A nanobody against the RNA-binding protein KhpA

The starting design is a nanobody of 122 residues that lies across a largely helical face of KhpA from Alicyclobacillus. The structures here are predictions, and every effect on binding is judged by computation rather than measured.

Target sequence: MEKLIRFLVEAIVDYPQDIQIDAHTIDGGSVTYRLYVHPDDVGKVIGRQGRIVKSLRQILAASAHRQGLRVQLEIEAKR

Starting nanobody: QVQLVESGGGVVQAGGSLRLSCAASGSTSNILVMAWYRQAPGNVRRLVAAIITINDVANYEDSVRGRFTISRDNAENTVSLQMNSLKPEDTAIYYCNVKQVDDGGIEPYDSWGQGTQVTVSS

Predicted starting complex, target first:
């Protein structure tokens, strides 16, 4: 899942070198990914009316379902 | 494997317009993103515009927003970049990029075109 997240986000951000992804396993079958991006890229990842992040979550949910996983994506500014 | 064929590059005066086109052929299922990148002399390749195929939502680099429009042909796996109000700083080699997943929906990979030159003279 991390590889897929990075792969998609590289097509959205201006600063791909600043992409950082932390995985947090909640329980068996549930994972939260925290995506850190350059502060100037946060708005790009979310998109107007959240349309970009909604698209990302839809793609990730489809991939996760094929693997028997539930995933959540959280977006944060890299400090 | 996906093969990408770019067209539409050339020389144009500042203020002019060009339309780039990229046709994807071969194993075109599971395409997630179609994009244009550019590389100016002495610089790294940078994203210009991308379109997410699930809902055709577009993303643009700030310097081209309002001047460039990325679009996708629903039937042909073709992505186009309409470039208006061109400036000398838009001079670069423009590359088509396609991002997709394998048939299992798990392993991501991308494909690149050979590049097409765009030159904007003042």
């Amino acid at each position: 899942m991390e590889k897929l997240i990075r792969f998609l986000v590289e097509a959205i951000v201006d600063y791909p070198q600043d992409i950082q992804i932390d995985a947090h396993t909640i329980d068996g079958g549930s994972v939260t990914y925290r995506l850190y991006v350059h502060p100037d890229d946060v708005g790009k990842v979310i998109g107007r009316q959240g349309r970009i992040v909604k698209s990302l979550r839809q793609i990730l949910a489809a991939s996760a379902h094929r693997q028997g996983l539930r995933v959540q994506l959280e977006i944060e500014a890299k400090r | 494997q996906v093969q990408l064929v770019e067209s539409g590059g050339g020389v144009v005066q500042a203020g002019g317009s060009l339309r780039l086109s990229c046709a994807a052929s071969g194993s075109t299922s599971n395409i997630l993103v179609m994009a244009w990148y550019r590389q100016a002399p002495g610089n790294v390749r940078r994203l210009v515009a991308a379109i997410i195929t699930i809902n055709d939502v577009a993303n643009y680099e700030d310097s081209v927003r309002g001047r460039f429009t990325i679009s996708r042909d629903n039937a042909e796996n073709t992505v186009s970049l309409q470039m208006n109000s061109l400036k000398p700083e838009d001079t670069a080699i423009y590359y088509c990029n396609v991002k997709q997943v394998d048939d299992g929906g798990i392993e991501p990979y991308d494909s690149w075109g050979q590049g097409t030159q765009v030159t904007v003279s003042s």

Residues are numbered sequentially along each chain, not by an antibody scheme. The nanobody's CDR2 loop rests on the target helix running from Arg51 to Ile59, while Leu32 of CDR1 reaches the target's Leu8 and Ile59. CDR3 covers Lys3, Leu4, Phe7 and Ala11 of the target and extends to its Ser63, Arg66 and Gln67. Each step mutates the running best, initially this design, and is compared with it.

The first step is A50I+I52L+N59A in CDR2. Ala50 touches the target's Ala11, Ile52 touches its Ser55, and Asn59 lies against its Ile12, hydrogen-bonding to the backbone. The variant is a better predicted binder and becomes the running best. Ile50 keeps the Ala11 contact, Leu52 adds the target's Ile52, and Ala59 gives up the hydrogen bond. Elsewhere, binder Asn55 gains a hydrogen bond to target Gln58, and binder Asp62 loses its salt bridge to Lys44. CDR2 may sit better on the helix, though the mutations cannot be credited separately here.

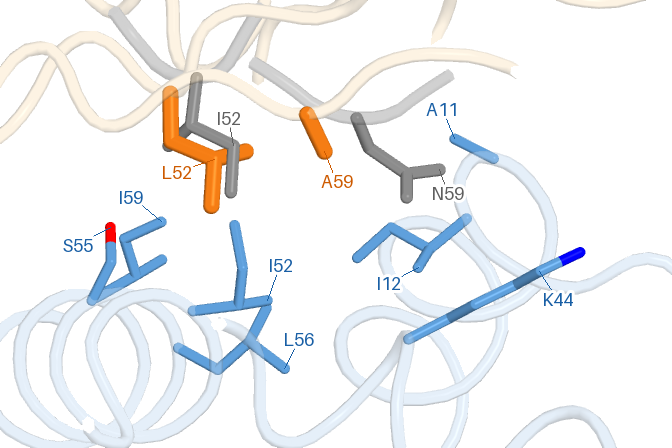
I52L and N59A near the target's Ile12, Ile52 and Ser55, with old side chains gray, new ones orange and target residues blue. Dashes in these pictures mark polar contacts in a single prediction; the discussion ignores those that don't recur across predictions.

Next comes I54S+P108V+Y109M. Ile54 packs against the target's Ser55, Gln58 and Ile59, Pro108 rests on its Phe7, and Tyr109 grazes that ring. Predicted binding is greatly reduced, and no reliable complex emerges. Losing a nonpolar side chain in CDR2 or the proline's rigidity in CDR3 could each be responsible.

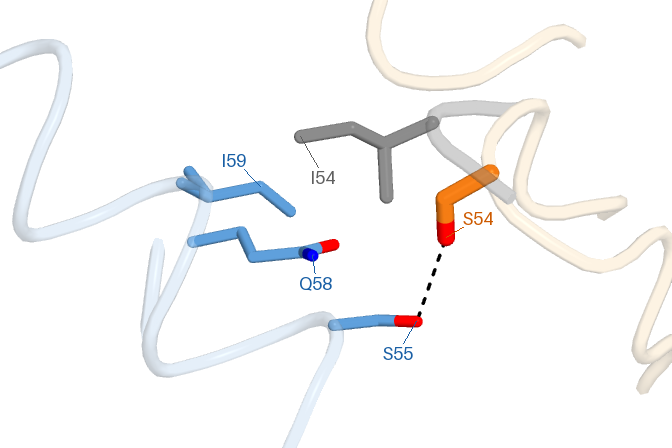
I54S beside the target's Ser55, Gln58 and Ile59.

In L32I+N55D, the leucine being replaced touches the target's Leu8 and Ile59, and the asparagine hydrogen-bonds to its Ser55 and Gln58. The predicted effect is positive, and both mutations are carried forward. Ile32 keeps only Leu8, Asp55 keeps the bond to Ser55, and binder Ile50 leaves Ala11. These thinner contacts do not explain the gain, although a negative charge may suit a helix bearing Arg51.

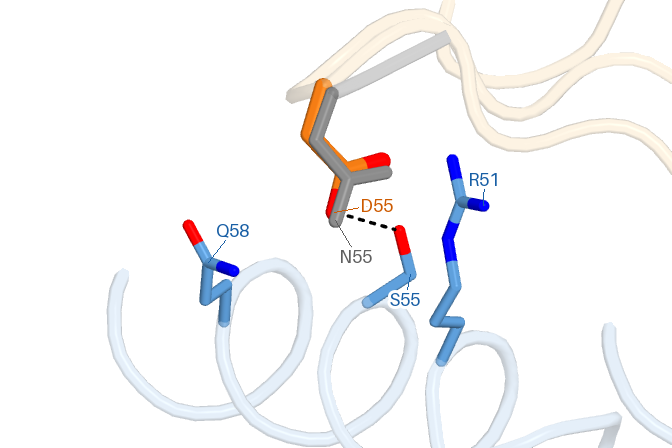
N55D with the target's Arg51, Ser55 and Gln58.

V101Y enlarges a CDR3 valine that only brushes the target's Leu4. The result is a poorer predicted binder. Yet the tyrosine packs against Leu4, Ser63 and Arg66 of the target and hydrogen-bonds to the arginine. Accommodating the ring may cost the loop more than these contacts repay.

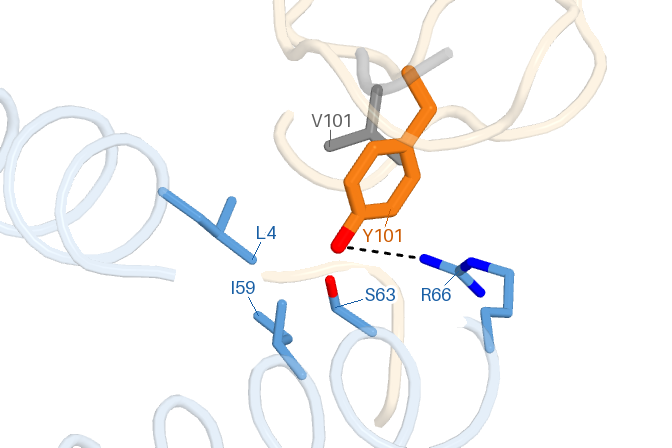
V101Y among the target's Leu4, Ile59, Ser63 and Arg66.

V57T puts a hydroxyl on a side chain lying against the target's Arg51 and Ile52. Predicted binding is essentially unchanged, so valine stays. Threonine, similar in shape, keeps this packing and adds a hydrogen bond to target Ser55, which perhaps just offsets the cost of taking the hydroxyl out of water.

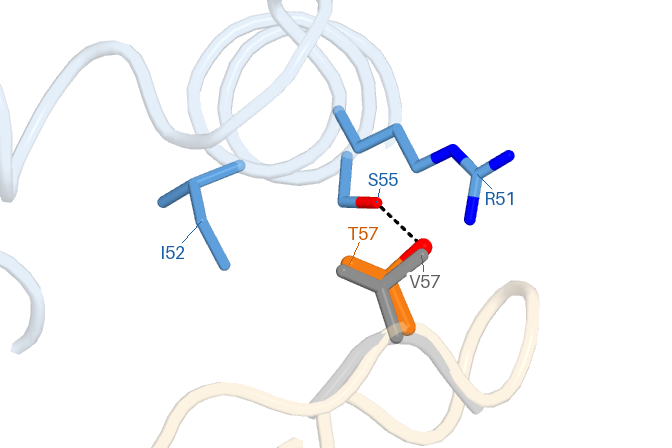
V57T next to the target's Arg51, Ile52 and Ser55.

I106N makes a polar residue of the isoleucine that leans on the target's Gln67. The predicted effect is about neutral, and the mutation is not kept. Asparagine makes only glancing contact with target Ser63 and Gln67, suggesting that the original packing contributes little.

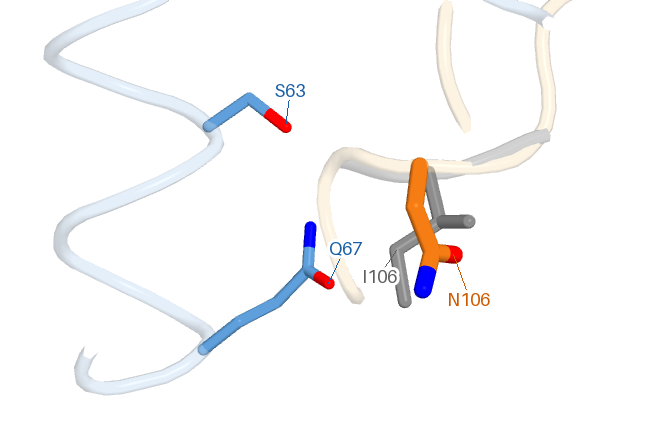
I106N near the target's Ser63 and Gln67.

P108I replaces the proline nestled against the target's Lys3, Leu4 and Phe7. This is predicted to impair binding severely, leaving the nanobody without a dependable placement. Isoleucine is also nonpolar, so the proline probably supplies something more specific: a compact ring and a restrained backbone that shape CDR3.

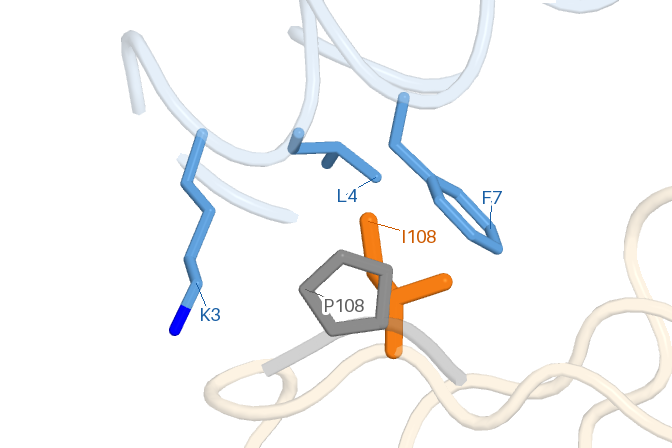
P108I laid onto the earlier pose, with the target's Lys3, Leu4 and Phe7.

L52I restores the original residue where the binder's leucine contacts target Ser55. The variant is expected to be a weaker binder. Isoleucine touches both Ser55 and Ile59 of the target, so lack of contact is not the evident cause. Leucine, branching farther from the backbone, may fit better, and it probably contributed to the first step's gain.

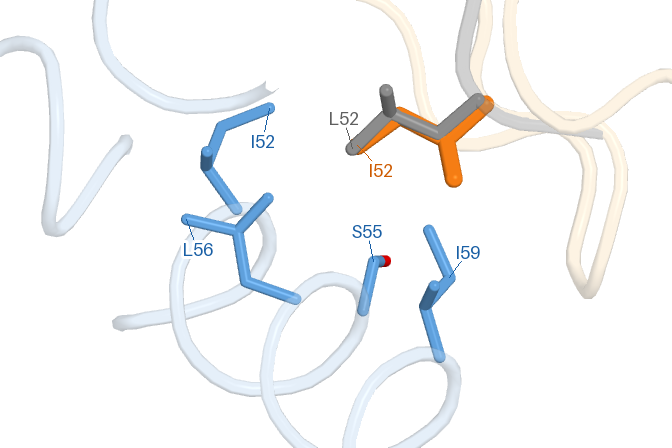
L52I with the target's Ile52, Ser55, Leu56 and Ile59.

I106Y+E107D+P108L rewrites a stretch in which Ile106 meets the target's Gln67, Glu107 forms a salt bridge with its Lys3, and Pro108 covers Lys3, Leu4 and Phe7. The predicted effect is strongly negative, with no trustworthy binding mode. Loss of the proline may be enough, as it was with P108I, though the shorter acid and bulky tyrosine could add to it.

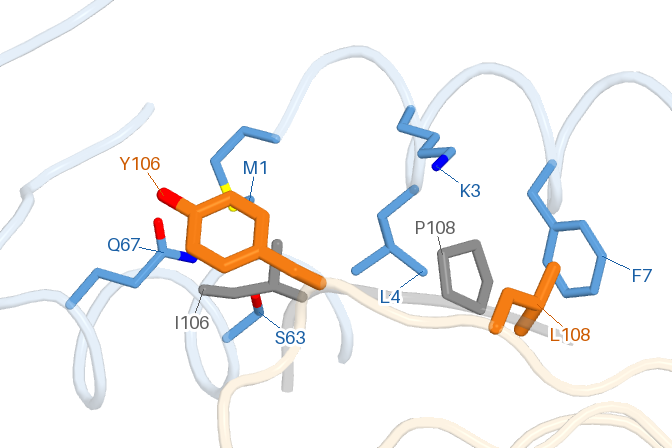
P108L and I106Y laid onto the earlier pose, near the target's Lys3, Leu4, Phe7 and Gln67.

V101Y+D103H changes the valine at the edge of target Leu4 and an aspartate whose backbone hydrogen-bonds to target Arg66. Predicted binding is reduced. Tyr101 packs against Leu4, but His103 has no stable contact and binder Ile106 leaves Gln67. Since V101Y is unfavorable alone, the histidine's share is unclear.

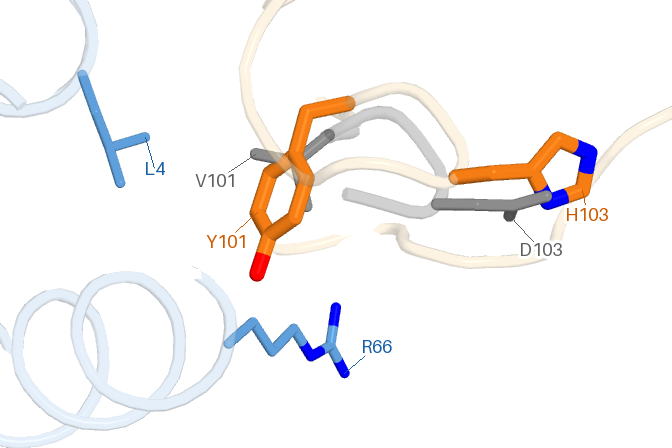
V101Y and D103H with the target's Leu4 and Arg66.

In D103E+I106G+D110T, the outgoing residues contact the target's Arg66, Gln67 and Phe7, respectively. This is a far poorer predicted binder. Glu103 and Gly106 make no lasting contact, Thr110 scarcely reaches Phe7, and binder Pro108 loses Lys3. CDR3 seems to loosen as a whole, possibly helped by glycine's flexibility.

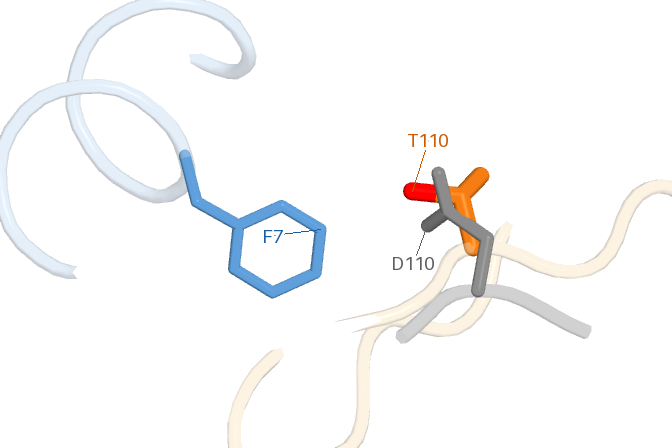
D110T beside the target's Phe7.

G105Y adds a side chain where glycine offers just a backbone hydrogen bond to the target's Ser63. The mutation is predicted to improve binding and joins the running best. Tyrosine preserves that bond and lays its ring against the target's Ala62, Ser63 and Arg66. It probably covers vacant helix surface without disturbing the loop.

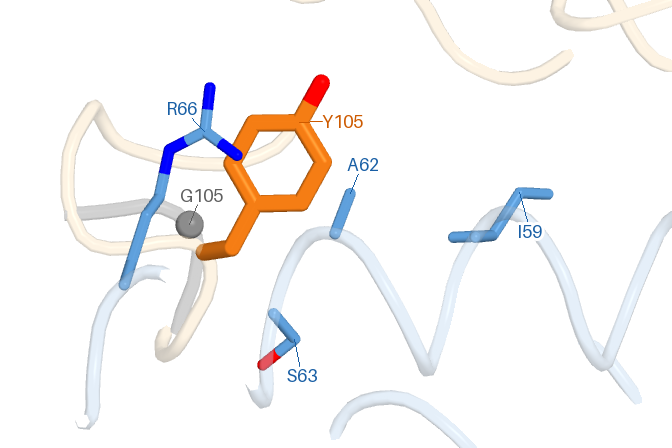
G105Y with the target's Ile59, Ala62, Ser63 and Arg66.

Q100F+G104E+Y105E replaces that tyrosine, along with Gln100, which has no steady contact, and Gly104, which skims target Arg66. The variant is expected to be a much weaker binder. Neither glutamate engages the target, Phe100 only grazes its Phe7, and the binder's Leu52 and Pro108 lose contacts. Added negative charge near an arginine apparently cannot stand in for a fitted ring, though the other mutations may share the blame.

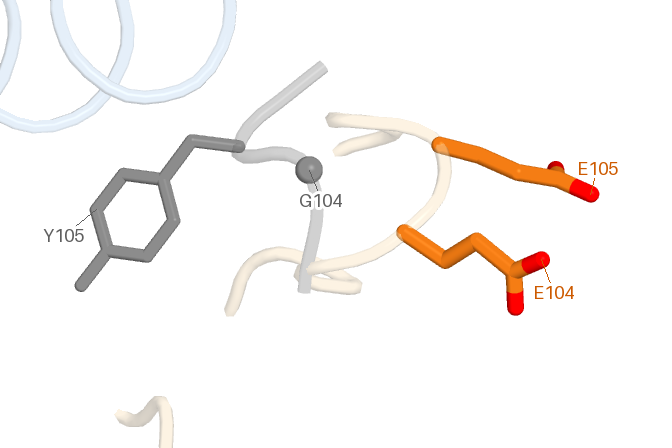
Y105E and G104E, with the old binder laid onto the new pose and no target residue close enough to draw.

A58M+K99R alters an alanine that just reaches the target's Ile52 and a lysine lying across its Phe7 and Ala11. Predicted binding stays about level, and neither mutation is adopted. Met58 remains peripheral, while Arg99 keeps the packing and hydrogen-bonds to the Phe7 backbone. The binder's Tyr37 and Ile50 also pick up Ala11, but these additions bring no evident benefit.

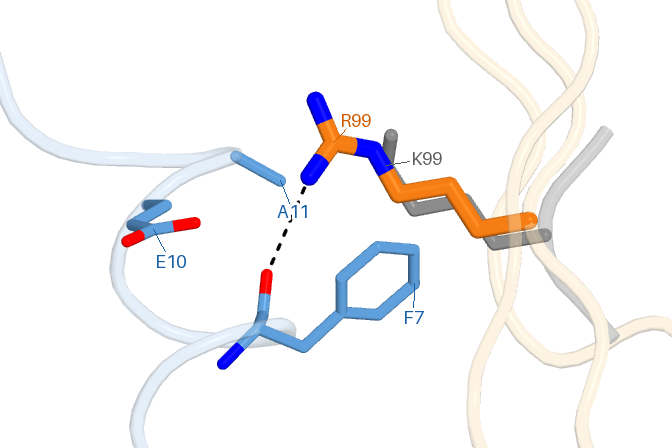
K99R with the target's Phe7, Glu10 and Ala11.

D103H is then made alone, at the aspartate whose backbone bonds to target Arg66. The predicted effect is negative. Histidine holds no steady contact, although binder Tyr37 gains a backbone bond with target Ala11. The short acid may help shape the turn or complement the nearby arginine.

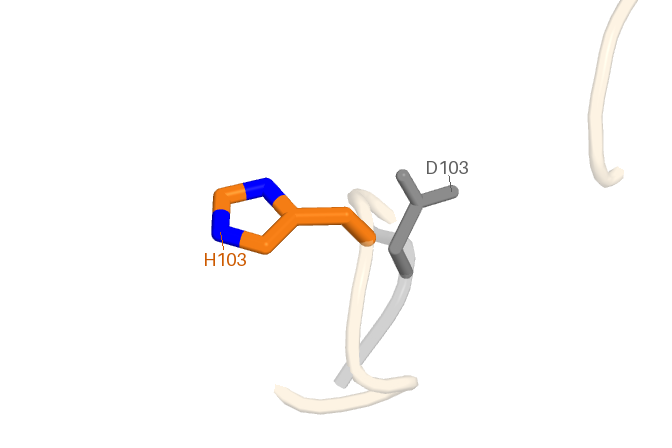
D103H, with no target residue near enough to be shown.

K99R+V101Y combines changes to the lysine over target Phe7 and Ala11 and the valine bordering Leu4. The pair makes a poorer predicted binder. Arg99 again bonds to the Phe7 backbone and Tyr101 packs on Leu4, but binder Asp103 loses its bond to Arg66, and Tyr105 loses both Ala62 and its bond to Ser63. Bulk at position 101 may displace the loop tip.

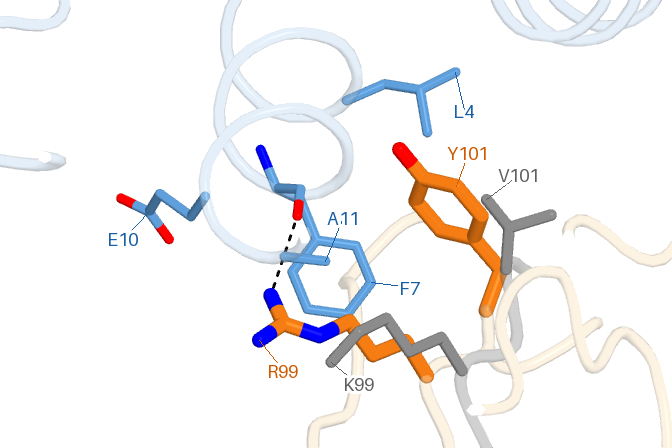
K99R and V101Y near the target's Leu4, Phe7, Glu10 and Ala11.

K99R+D103H+Y109V changes the same lysine, the aspartate at target Arg66, and the tyrosine that grazes Phe7. Predicted binding falls sharply. Arg99 makes its usual contacts, Val109 remains marginal, and binder Pro108 loses Leu4. His103 retains the backbone bond to Arg66, so that bond does not by itself secure a favorable prediction.

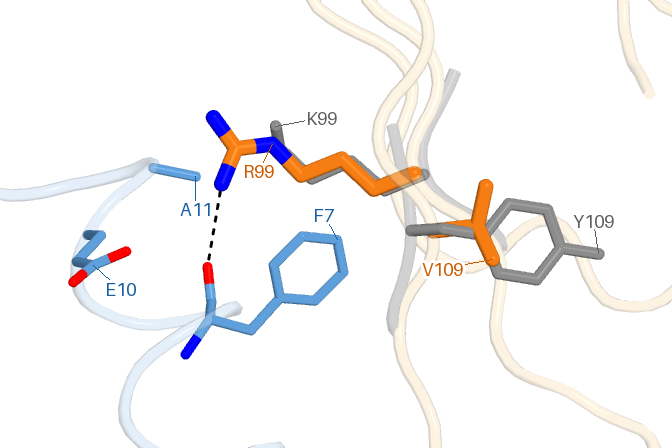
K99R and Y109V by the target's Phe7, Glu10 and Ala11.

A58M+V101Y+D103H replaces residues in light contact with the target's Ile52 and Leu4, plus the aspartate bonded to its Arg66. The combination is predicted to impair binding greatly. Met58 and Tyr101 find no steady partner, His103 scarcely meets Arg66, and binder Tyr105 no longer packs on Ala62 or Ser63. Two individually unfavorable CDR3 mutations probably unseat the tip together.

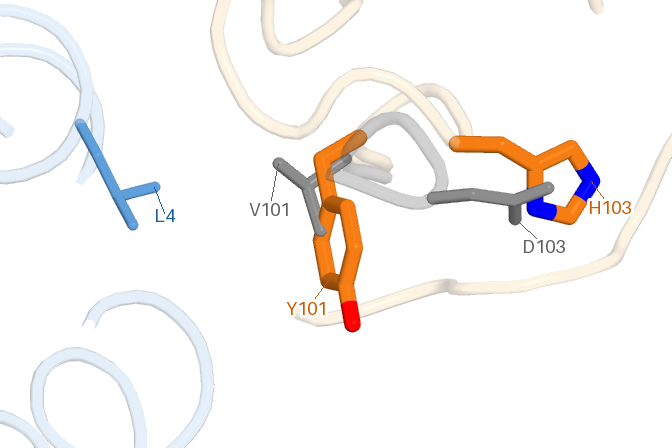
D103H and V101Y with the target's Leu4.

K99R+D103H pairs mutations of the lysine on target Phe7 and Ala11 and the aspartate at Arg66. The variant is expected to be a far weaker binder. Both new residues preserve the old contacts and Arg99 adds its hydrogen bond, so the contacts do not explain the drop. It exceeds that of D103H alone, suggesting that the effect of K99R depends on its context.

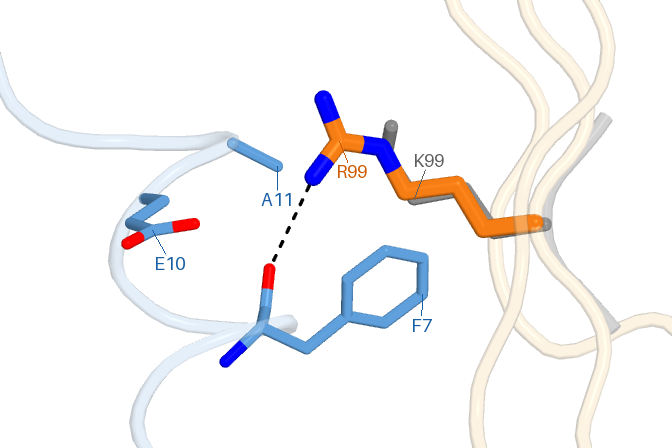
K99R against the target's Phe7, Glu10 and Ala11.

The best design overall carries L32I+A50I+I52L+N55D+N59A+G105Y. It is a far better predicted binder than the start, and its interface is modelled with confidence.

Final nanobody: QVQLVESGGGVVQAGGSLRLSCAASGSTSNIIVMAWYRQAPGNVRRLVAIILTIDDVAAYEDSVRGRFTISRDNAENTVSLQMNSLKPEDTAIYYCNVKQVDDGYIEPYDSWGQGTQVTVSS

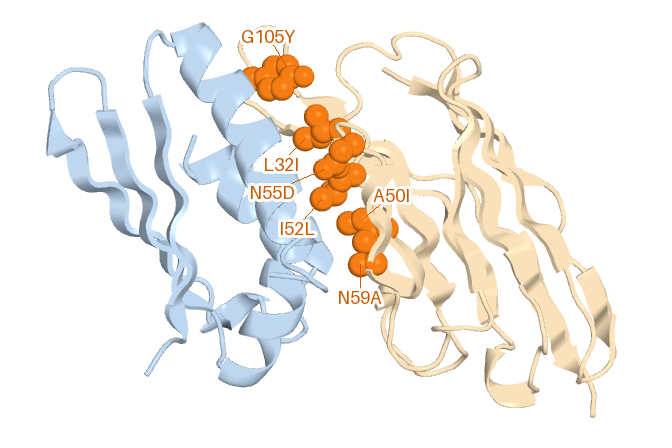
The final complex, with the target pale blue, the binder pale orange and side chains that differ from the start as orange spheres.

The predictions favor a binder that covers both helical patches of this face. Along the target's Arg51 to Ile59, they favor leucine over isoleucine at binder position 52, with nonpolar Ile54, valine or threonine at 57, and Asp55 bonding to Ser55 and Gln58. The patch from the target's Lys3 to Ala11 is best met by Pro108, supported by Glu107, Lys99, Asp110 and Ile32, though only the proline was tested alone. At the target's Ala62, Ser63 and Arg66, the predictions favor an aromatic tyrosine at binder position 105 with Asp103 nearby, while position 106 tolerates asparagine. They argue against replacing Pro108, putting tyrosine at 101 or histidine at 103, and assuming that an extra hydrogen bond means a stronger binder.